Mutating a nanobody against a MoaD/ThiS family protein

The target was a MoaD/ThiS family protein from Methanomicrobiales, or possibly one domain of it: MPERNKRGNNVIKIRIRAFARFREIFGEETELSVPDGTTLAGALAEFAARSPEGRGALYEPGGALHRYVVLMKNGARIGHASAGADVLREGDELVVYPPVAGG

The starting nanobody, numbered sequentially along its chain, was: QVQLQESGGGLVQAGGSLRLSCAASGTTISKYDMGWYRQAPGKERELVAGILPGGMTIYADSVKSRFTISRDNAKNTVYLQMNSLKPEDTAVYYCAALGSSSYGPDYWGQGTQVTVSS

This is the structural model for those sequences.
């Protein structure tokens, strides 16, 4: 299995798990290989780019993460503002799920 | 009509254990993502544990290794085994069923209080 991208840079493997409506769009779990140094925001952008439906589920038309997306890394909730600075490591688990909406 | 009913809450000393149950009626839970959420006074309701139809589980960092979510499809029931309880675990615990059609759980239980004393 390749451990590097085409330019010879190290890659890391992460898992993105999807809950509820995101599971129907993305499946339960996706393994993603990204360059070492990739942020949570960068990994989500790569993940979303796999389909127009996925991009629409995760992002508003202006490019911001959709307000109805909750992010978790290794069980810790990550705010949208923090996602651009959150550097991923090999084996990190990301979860995307809907917020608690009033019923 | 889908209903979720939690049970098993109560008062327990720190270090103790409780098992919460969520009995469902009006549907079969085998195809739902099921979740346990909790809400402490003055805090937002948060996901504690989730279990997907295939059996994959998700846990909040604050409860990893101490809490275990499971389901028994034959009994149409979801469980939360809570071990090594801490005062910080004090909250109302809610069972939820997550469908495909909305921005949140489709169904909620009424909640069960868990109080952990030192």
């Amino acid at each position: 299995m390749p451990e590097r991208n085409k330019r010879g840079n190290n890659v890391i493997k992460i898992r993105i798990r999807a809950f509820a409506r995101f599971r129907e769009i993305f499946g339960e779990e996706t393994e993603l290989s990204v360059p070492d140094g990739t942020t949570l925001a960068g990994a989500l952008a790569e993940f979303a780019a796999r389909s127009p439906e996925g991009r629409g589920a995760l992002y508003e038309p202006g490019g911001a993460l959709h307000r109805y997306v909750v992010l978790m890394k290794n069980g810790a909730r990550i705010g949208h503002a923090s996602a651009g600075a959150d550097v991923l490591r090999e084996g990190d688990e990301l979860v995307v799920y809907p917020p608690v909406a009033g019923g | 009509q889908v209903q979720l009913q939690e049970s098993g809450g109560g008062l327990v000393q720190a270090g103790g254990s409780l098992r919460l149950s969520c009995a469902a009626s009006g549907t079969t839970i085998s195809k739902y993502d099921m979740g346990w959420y909790r809400q402490a006074p003055g805090k937002e309701r948060e996901l504690v544990a989730g279990i997907l139809p295939g059996g994959m589980t998700i846990y909040a960092d604050s409860v990893k290794s101490r809490f275990t979510i499971s389901r028994d499809n034959a009994k149409n029931t979801v469980y939360l085994q809570m071990n090594s309880l801490k005062p910080e675990d004090t909250a109302v615990y809610y069972c939820a069923a997550l469908g495909s059609s909305s921005y949140g759980p489709d169904y909620w239980g009424q909640g069960t209080q868990v109080t952990v004393s030192s």

All structures were computed, and every verdict on binding was a prediction drawn from a modeled interface rather than a measurement.

Design 1. Valine in place of Ile58, in the nanobody's CDR2, gave a better predicted binder than the starting design. Isoleucine had rested against the target's strand residues Phe19 and Val95. Valine, also branched and nonpolar but one carbon smaller, kept those partners and added Arg17. A few contacts elsewhere disappeared, but the shorter side chain may have let CDR2 settle more comfortably against the strands. The mutation was carried forward.

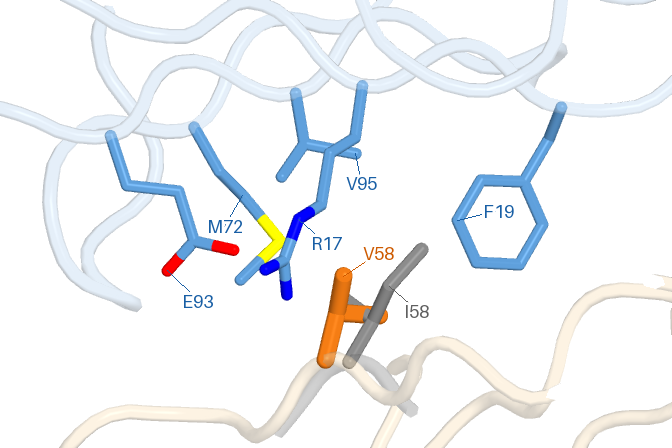
Valine (orange) in place of Ile58 (gray), with target residues in blue, including Arg17, Phe19 and Val95. These views use one predicted model apiece and draw its polar contacts as dashes; the discussion ignores those that don't recur across predictions.

Design 2. With valine in place of Met56 in CDR2 and arginine in place of Gly99 in CDR3, the nanobody was expected to be a much stronger binder than the best design so far. Val56 retained methionine's contacts with the target's Arg17 and Glu29, and also met Glu28, forming a hydrogen bond to it through the backbone. Gly99 had only grazed the target, whereas the backbone of Arg99 bonded to the target's Arg23. The nanobody's Ser100 also regained a hydrogen bond to the target's Glu24. Both mutations may have steadied their loops, though their contributions could not be separated. Both were kept.

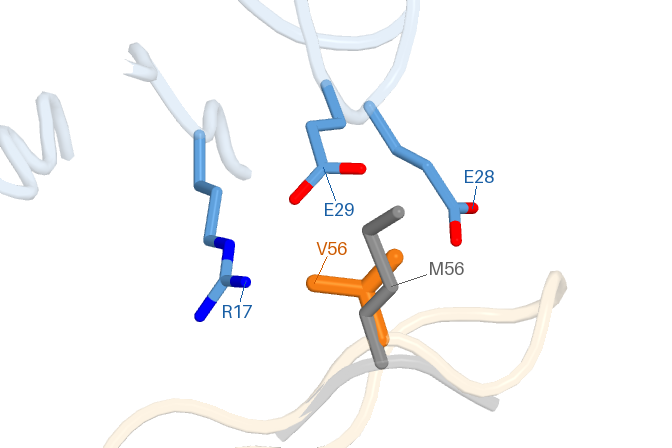
Valine in place of Met56, beside the target's Arg17, Glu28 and Glu29.

Design 3. Methionine in place of Val58 made a poorer predicted binder, and valine stayed. The longer, flexible side chain still touched the target's Phe19 and Val95 and reached Met72, but it gave up Arg17. Since isoleucine had also missed Arg17 and trailed valine, this site appeared to reward compactness more than reach.

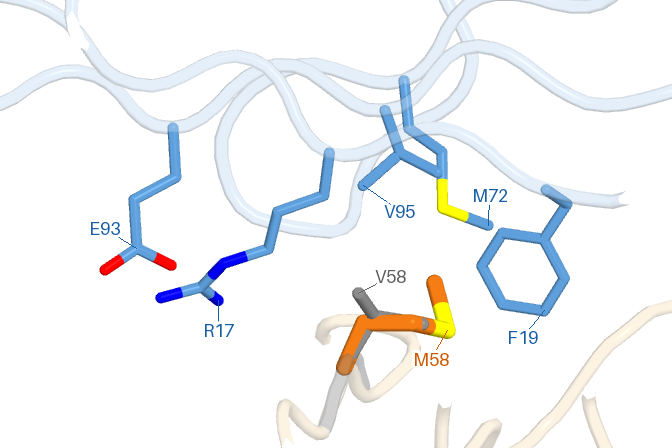
Methionine in place of Val58, near the target's Arg17, Phe19, Met72 and Val95.

Design 4. Tyrosine in place of Leu52 and glutamine in place of Tyr59, both in CDR2, produced a far poorer predicted binder, and neither was kept. Leucine had lain against the target's Phe19 and Glu28. Tyr52 added Arg17, Ala18 and Arg23, and hydrogen-bonded to the backbones of Ala18 and Glu28, while position 59 remained at the fringe. However, the nanobody shifted on the target: its Asp33 lost close packing with Arg23, its Gly54 lost a bond to Glu28, and its Val56 left Arg17. The ring may have displaced its neighbors, but a role for Gln59 could not be excluded.

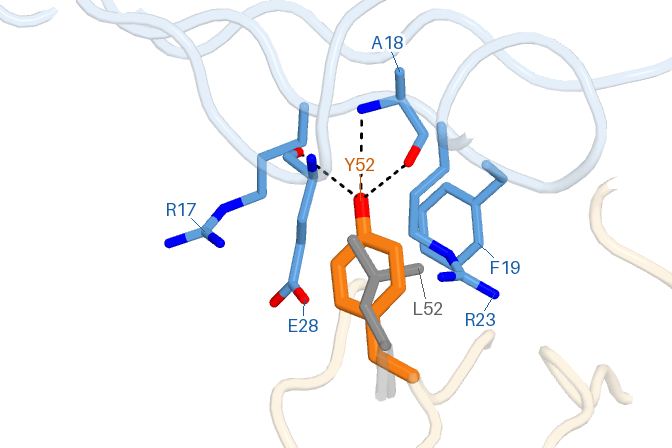
Tyrosine in place of Leu52, with the target's Arg17, Ala18, Phe19, Arg23 and Glu28.

Design 5. A much weaker binder was expected with methionine in place of Ser101 in CDR3, so serine was retained. It had made only glancing contact with the target's Ala20, Arg21 and Pro98. The mutant could not be placed reliably on the target, leaving no new contacts to interpret. Possibly the small polar serine supported a loop shape that a long nonpolar side chain disturbed.

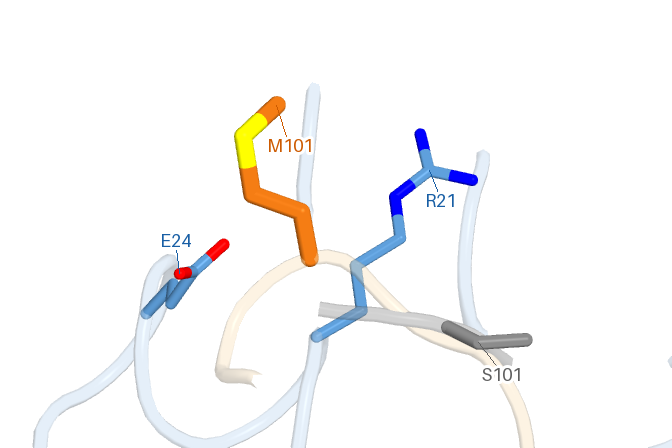
Methionine in place of Ser101, superimposed on the earlier design's pose near the target's Arg21 and Glu24.

Design 6. Phenylalanine in place of Leu52 yielded a far poorer predicted binder and was discarded. Leucine's contacts with the target's Phe19 and Glu28 gave way to a model with no dependable binding arrangement. Both side chains are hydrophobic, so the likely difficulty was shape, a rigid, flat ring fitting less easily than a branched chain.

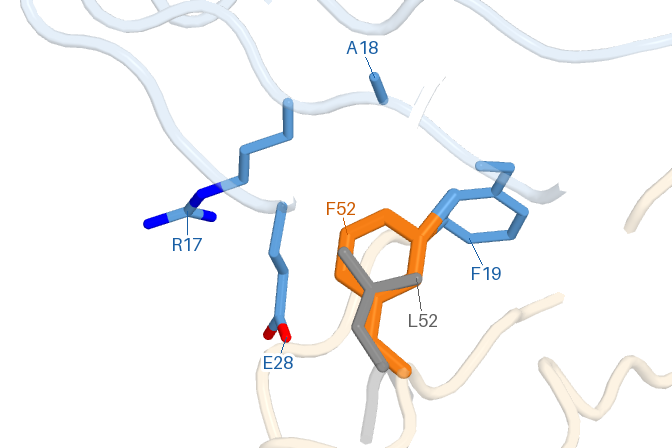
Phenylalanine in place of Leu52, near the target's Arg17, Ala18, Phe19 and Glu28.

Design 7. Tyrosine in place of Ser102, in CDR3, was expected to make a stronger binder. Serine had reached only the target's Arg21. Tyrosine kept that contact and extended to Phe22, Ile25 and Ala57 in the target's helices and to Tyr68 in a loop. This largely nonpolar patch suited an aromatic ring, which probably buried surface that serine had left exposed. In CDR2, the backbone of Gly55 also gained a hydrogen bond to the target's Glu28. This became the best design so far.

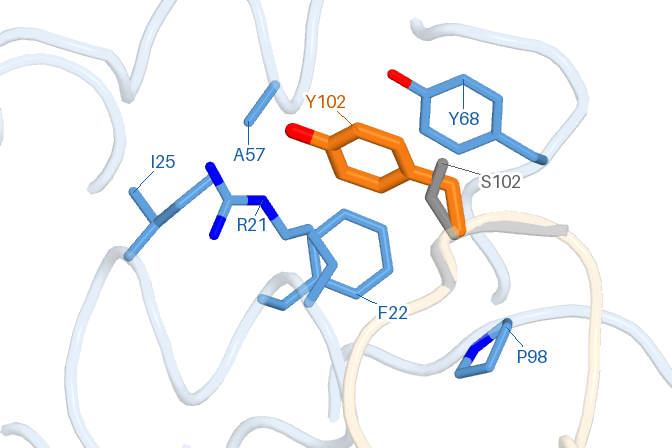
Tyrosine in place of Ser102, among the target's Arg21, Phe22, Ile25, Ala57 and Tyr68.

Design 8. Combining tyrosine in place of Asp33 in CDR1 with serine in place of Tyr59 in CDR2 gave a far poorer predicted binder, and both were dropped. Asp33 had touched the target's Phe19, accepted a hydrogen bond from the backbone of Ala20 and formed a salt bridge with Arg23. Tyr59 had merely brushed the target's Met72 and Gly75. No trustworthy complex emerged for the mutant. Loss of the negative charge was a plausible cause, although the pair did not isolate it.

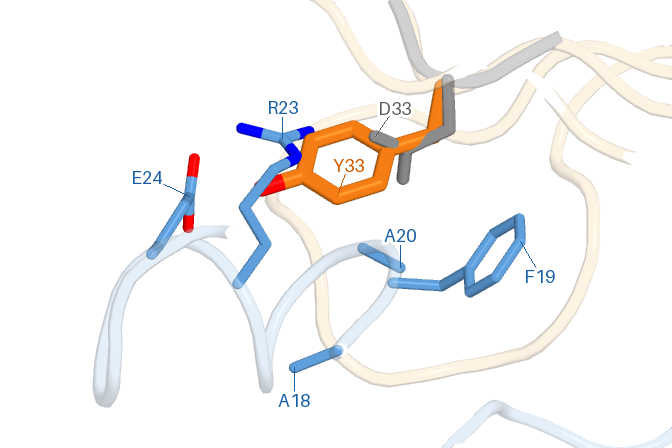
Tyrosine in place of Asp33, overlaid on the earlier design's pose beside the target's Phe19, Ala20 and Arg23.

Design 9. Histidine in place of Asp33, with no other mutation, was expected to make a much weaker binder and was not adopted. Again the model settled on no reliable arrangement. Histidine can form hydrogen bonds, but like tyrosine it is bulkier than aspartate and lacks its negative charge. The result suggested that a small carboxylate was needed to engage the target's Arg23 and the Ala20 backbone together.

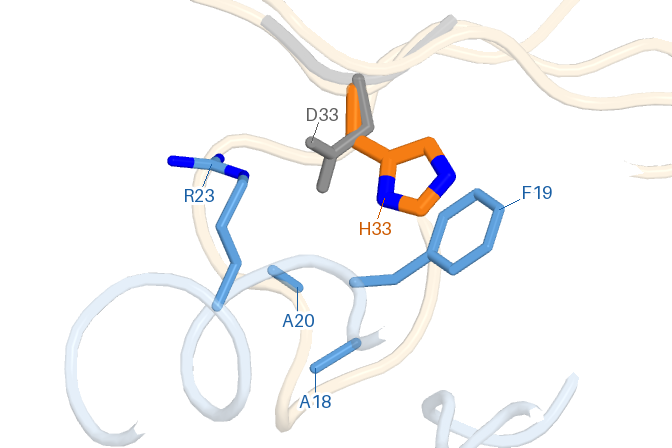
Histidine in place of Asp33, overlaid on the earlier design's pose beside the target's Phe19, Ala20 and Arg23.

Design 10. The nanobody became a poorer predicted binder with valine in place of Leu52 and alanine in place of Gly55, so neither CDR2 mutation was retained. Val52 preserved the contacts with the target's Phe19 and Glu28 and added Arg23. Ala55, however, made no consistent contact, and the backbone bonds from the nanobody's positions 54, 55 and 56 to Glu28 all vanished. Glycine permits backbone angles that alanine resists, so the turn may have been distorted, though the smaller residue at 52 could also have been responsible.

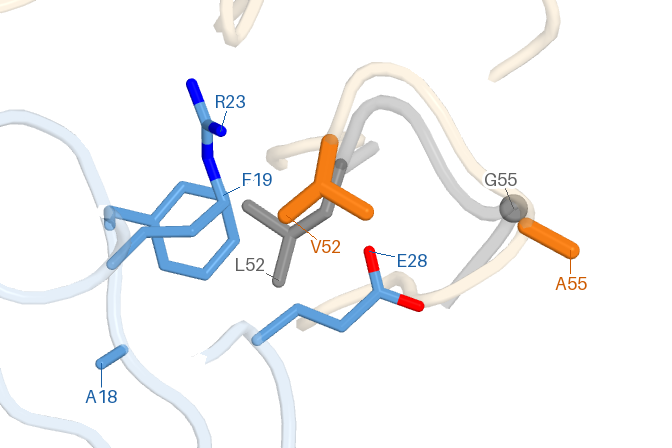
Valine in place of Leu52 and alanine in place of Gly55, with the target's Phe19, Arg23 and Glu28.

Design 11. Tyrosine in place of Leu52, this time alone, was expected to give a weaker binder, and leucine remained. As in design 4, the ring went beyond leucine's partners to touch the target's Arg17, Ala18 and Arg23, with hydrogen bonds to the Ala18 and Glu28 backbones. Meanwhile the nanobody's Gly54 and Gly55 lost their bonds to Glu28, and Val56 lost Arg17. Tyrosine thus seemed to gain contacts at the expense of the surrounding loop. Its hydroxyl may explain why it still found a place where phenylalanine had not.

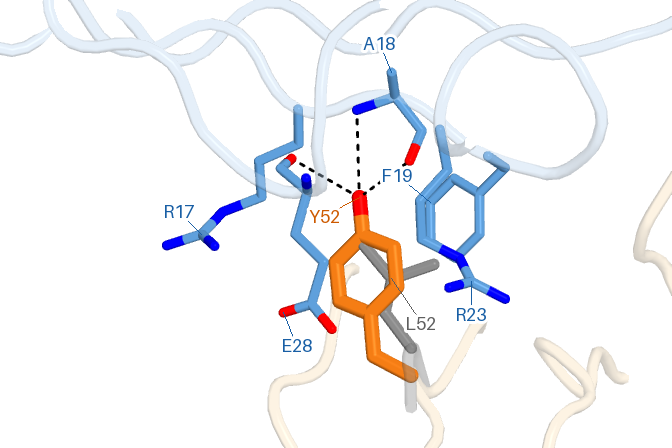
Tyrosine in place of Leu52, shown with the target's Arg17, Ala18, Phe19, Arg23 and Glu28.

Design 12. Lysine in place of Gly104, in CDR3, resulted in a far poorer predicted binder and was set aside. Glycine had skimmed the target's Pro98 and Pro99, and the mutant's position on the target was uncertain. Prolines offer a charged side chain little to pair with, and the loop may also have needed glycine's small size or flexibility.

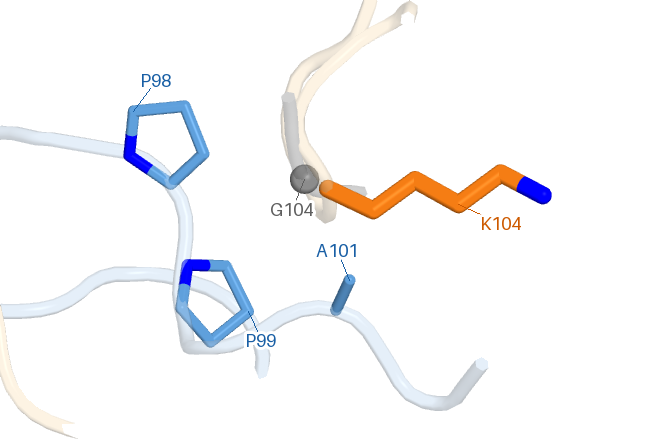
Lysine in place of Gly104, near the target's Pro98, Pro99 and Ala101.

Design 13. Glutamate in place of Leu98, early in CDR3, was expected to make a far weaker binder, so leucine was kept. It had formed a nonpolar contact with the target's Pro98, whereas the mutant had no convincing modeled complex. Burying a carboxylate against a proline ring would cost hydration without supplying a counter-charge, which probably accounted for the decline.

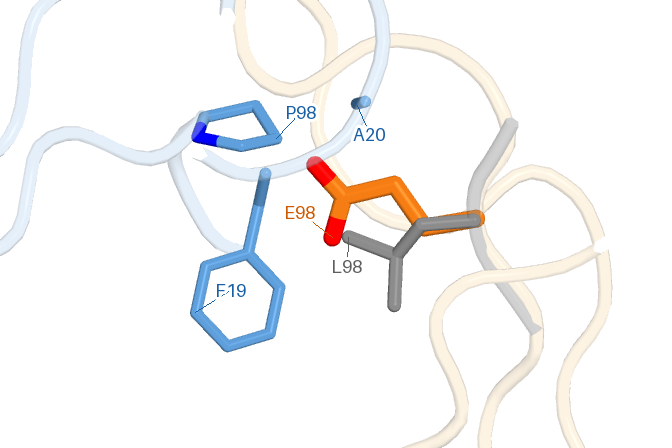
Glutamate in place of Leu98, superimposed on the earlier design's pose near the target's Phe19, Ala20 and Pro98.

Design 14. With leucine in place of Pro53 in CDR2, the design was about as good a predicted binder as before, and proline stayed. Each residue leaned on the target's Arg23, so either nonpolar side chain seemed adequate. Elsewhere, the nanobody's Tyr103 gained contact and a backbone hydrogen bond with the target's Gly102, while its Val56 lost the target's Glu29.

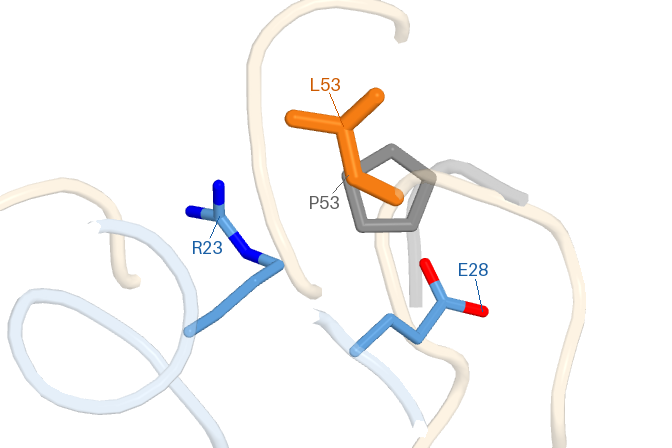
Leucine in place of Pro53, beside the target's Arg23 and Glu28.

Design 15. Aspartate in place of Thr57, also in CDR2, left the expected binding strength essentially unchanged and was not carried forward. Both residues hydrogen-bonded to the target's Arg17 through their own backbone. The new charge formed no salt bridge, which suggested that the main chain did the work here.

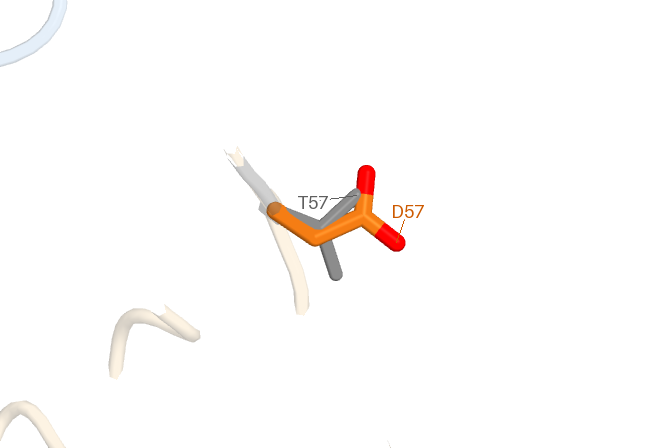
Aspartate in place of Thr57, with no target residue near enough to be drawn.

Design 16. A far poorer predicted binder came from arginine in place of Pro105 in CDR3, and the mutation was dropped. Proline had been only loosely in touch with the target's Pro99, and the mutant could not be positioned with confidence. So slight a contact did not explain the result, but proline's rigid ring may have helped to shape the loop.

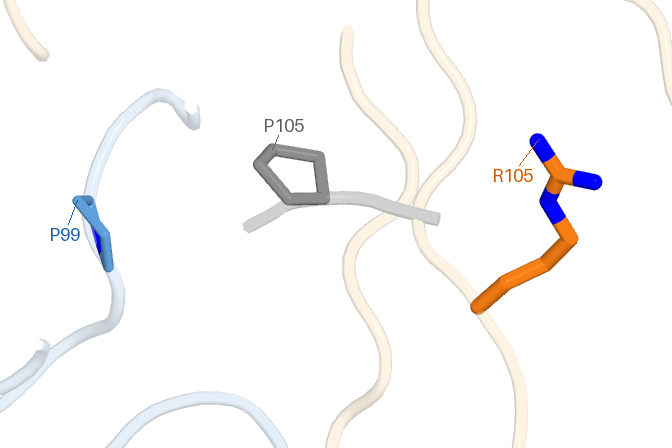
Arginine in place of Pro105, overlaid on the earlier design's pose near the target's Pro99.

Design 17. Aspartate in place of Ser100 and proline in place of Ser101, both in CDR3, were together expected to give a much weaker binder, and neither was kept. Ser100 had hydrogen-bonded to the target's Glu24, while Ser101 had lain at the edge of the interface. The mutant yielded no reliable complex. Aspartate might have repelled Glu24, and proline, like methionine earlier, might have upset the loop's shape, but the two effects could not be told apart.

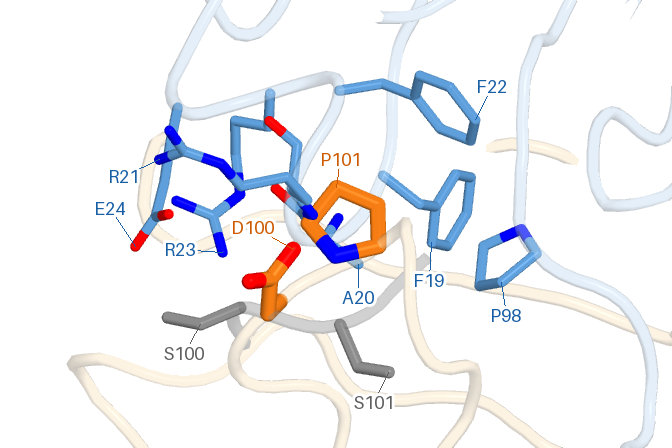
Aspartate in place of Ser100 and proline in place of Ser101, superimposed on the earlier design's pose near the target's Arg21, Arg23, Glu24 and Pro98.

The best design overall was design 7, a far better predicted binder than the starting nanobody. It carried valine in place of both Met56 and Ile58, arginine in place of Gly99 and tyrosine in place of Ser102.

Its sequence was: QVQLQESGGGLVQAGGSLRLSCAASGTTISKYDMGWYRQAPGKERELVAGILPGGVTVYADSVKSRFTISRDNAKNTVYLQMNSLKPEDTAVYYCAALRSSYYGPDYWGQGTQVTVSS

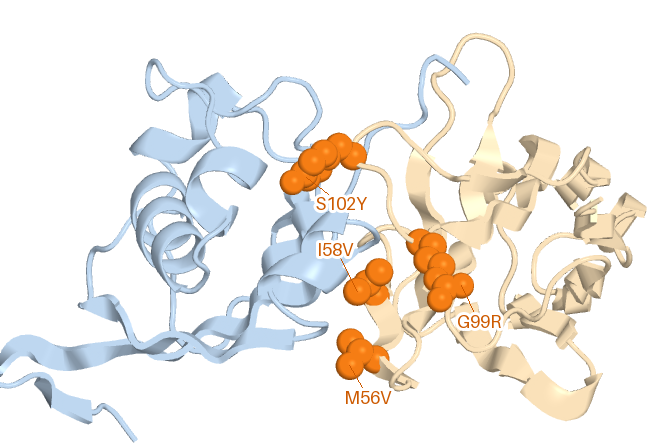
The whole final complex, with the target in pale blue, the nanobody in pale orange and the side chains that differ from the start as orange spheres.

Against this target, the predictions favored a small acidic residue at nanobody position 33, paired with the target's Arg23 and Ala20 backbone. In CDR2 they favored compact aliphatic side chains, with leucine at 52 and valine at 58 against the target's Phe19. Gly54, Gly55 and Val56 formed a turn whose backbone held the target's Glu28. Positions 53 and 57 each tolerated the one alternative tried.

In CDR3, the predictions favored an aromatic ring at 102 for the target's patch around Phe22, Ile25 and Tyr68, and nonpolar Leu98 against the target's Pro98. Arg99, introduced only together with Val56, and Ser100 supplied hydrogen bonds to the target's Arg23 and Glu24. The framework completed the modeled interface, though it was never varied: Tyr37, Arg45 and Trp108 surrounded the target's Val100, Leu47 met its Tyr97, and Asp61 and Lys64 bonded to its loop at Asn74 and Gly75.

The predictions argued against rings at nanobody positions 33 and 52, a longer side chain at 58, a negative charge at 98, and long side chains in place of Ser101, Gly104 or Pro105, despite their faint contacts. Added bulk was favored where it covered open nonpolar surface and left the existing backbone hydrogen bonds intact.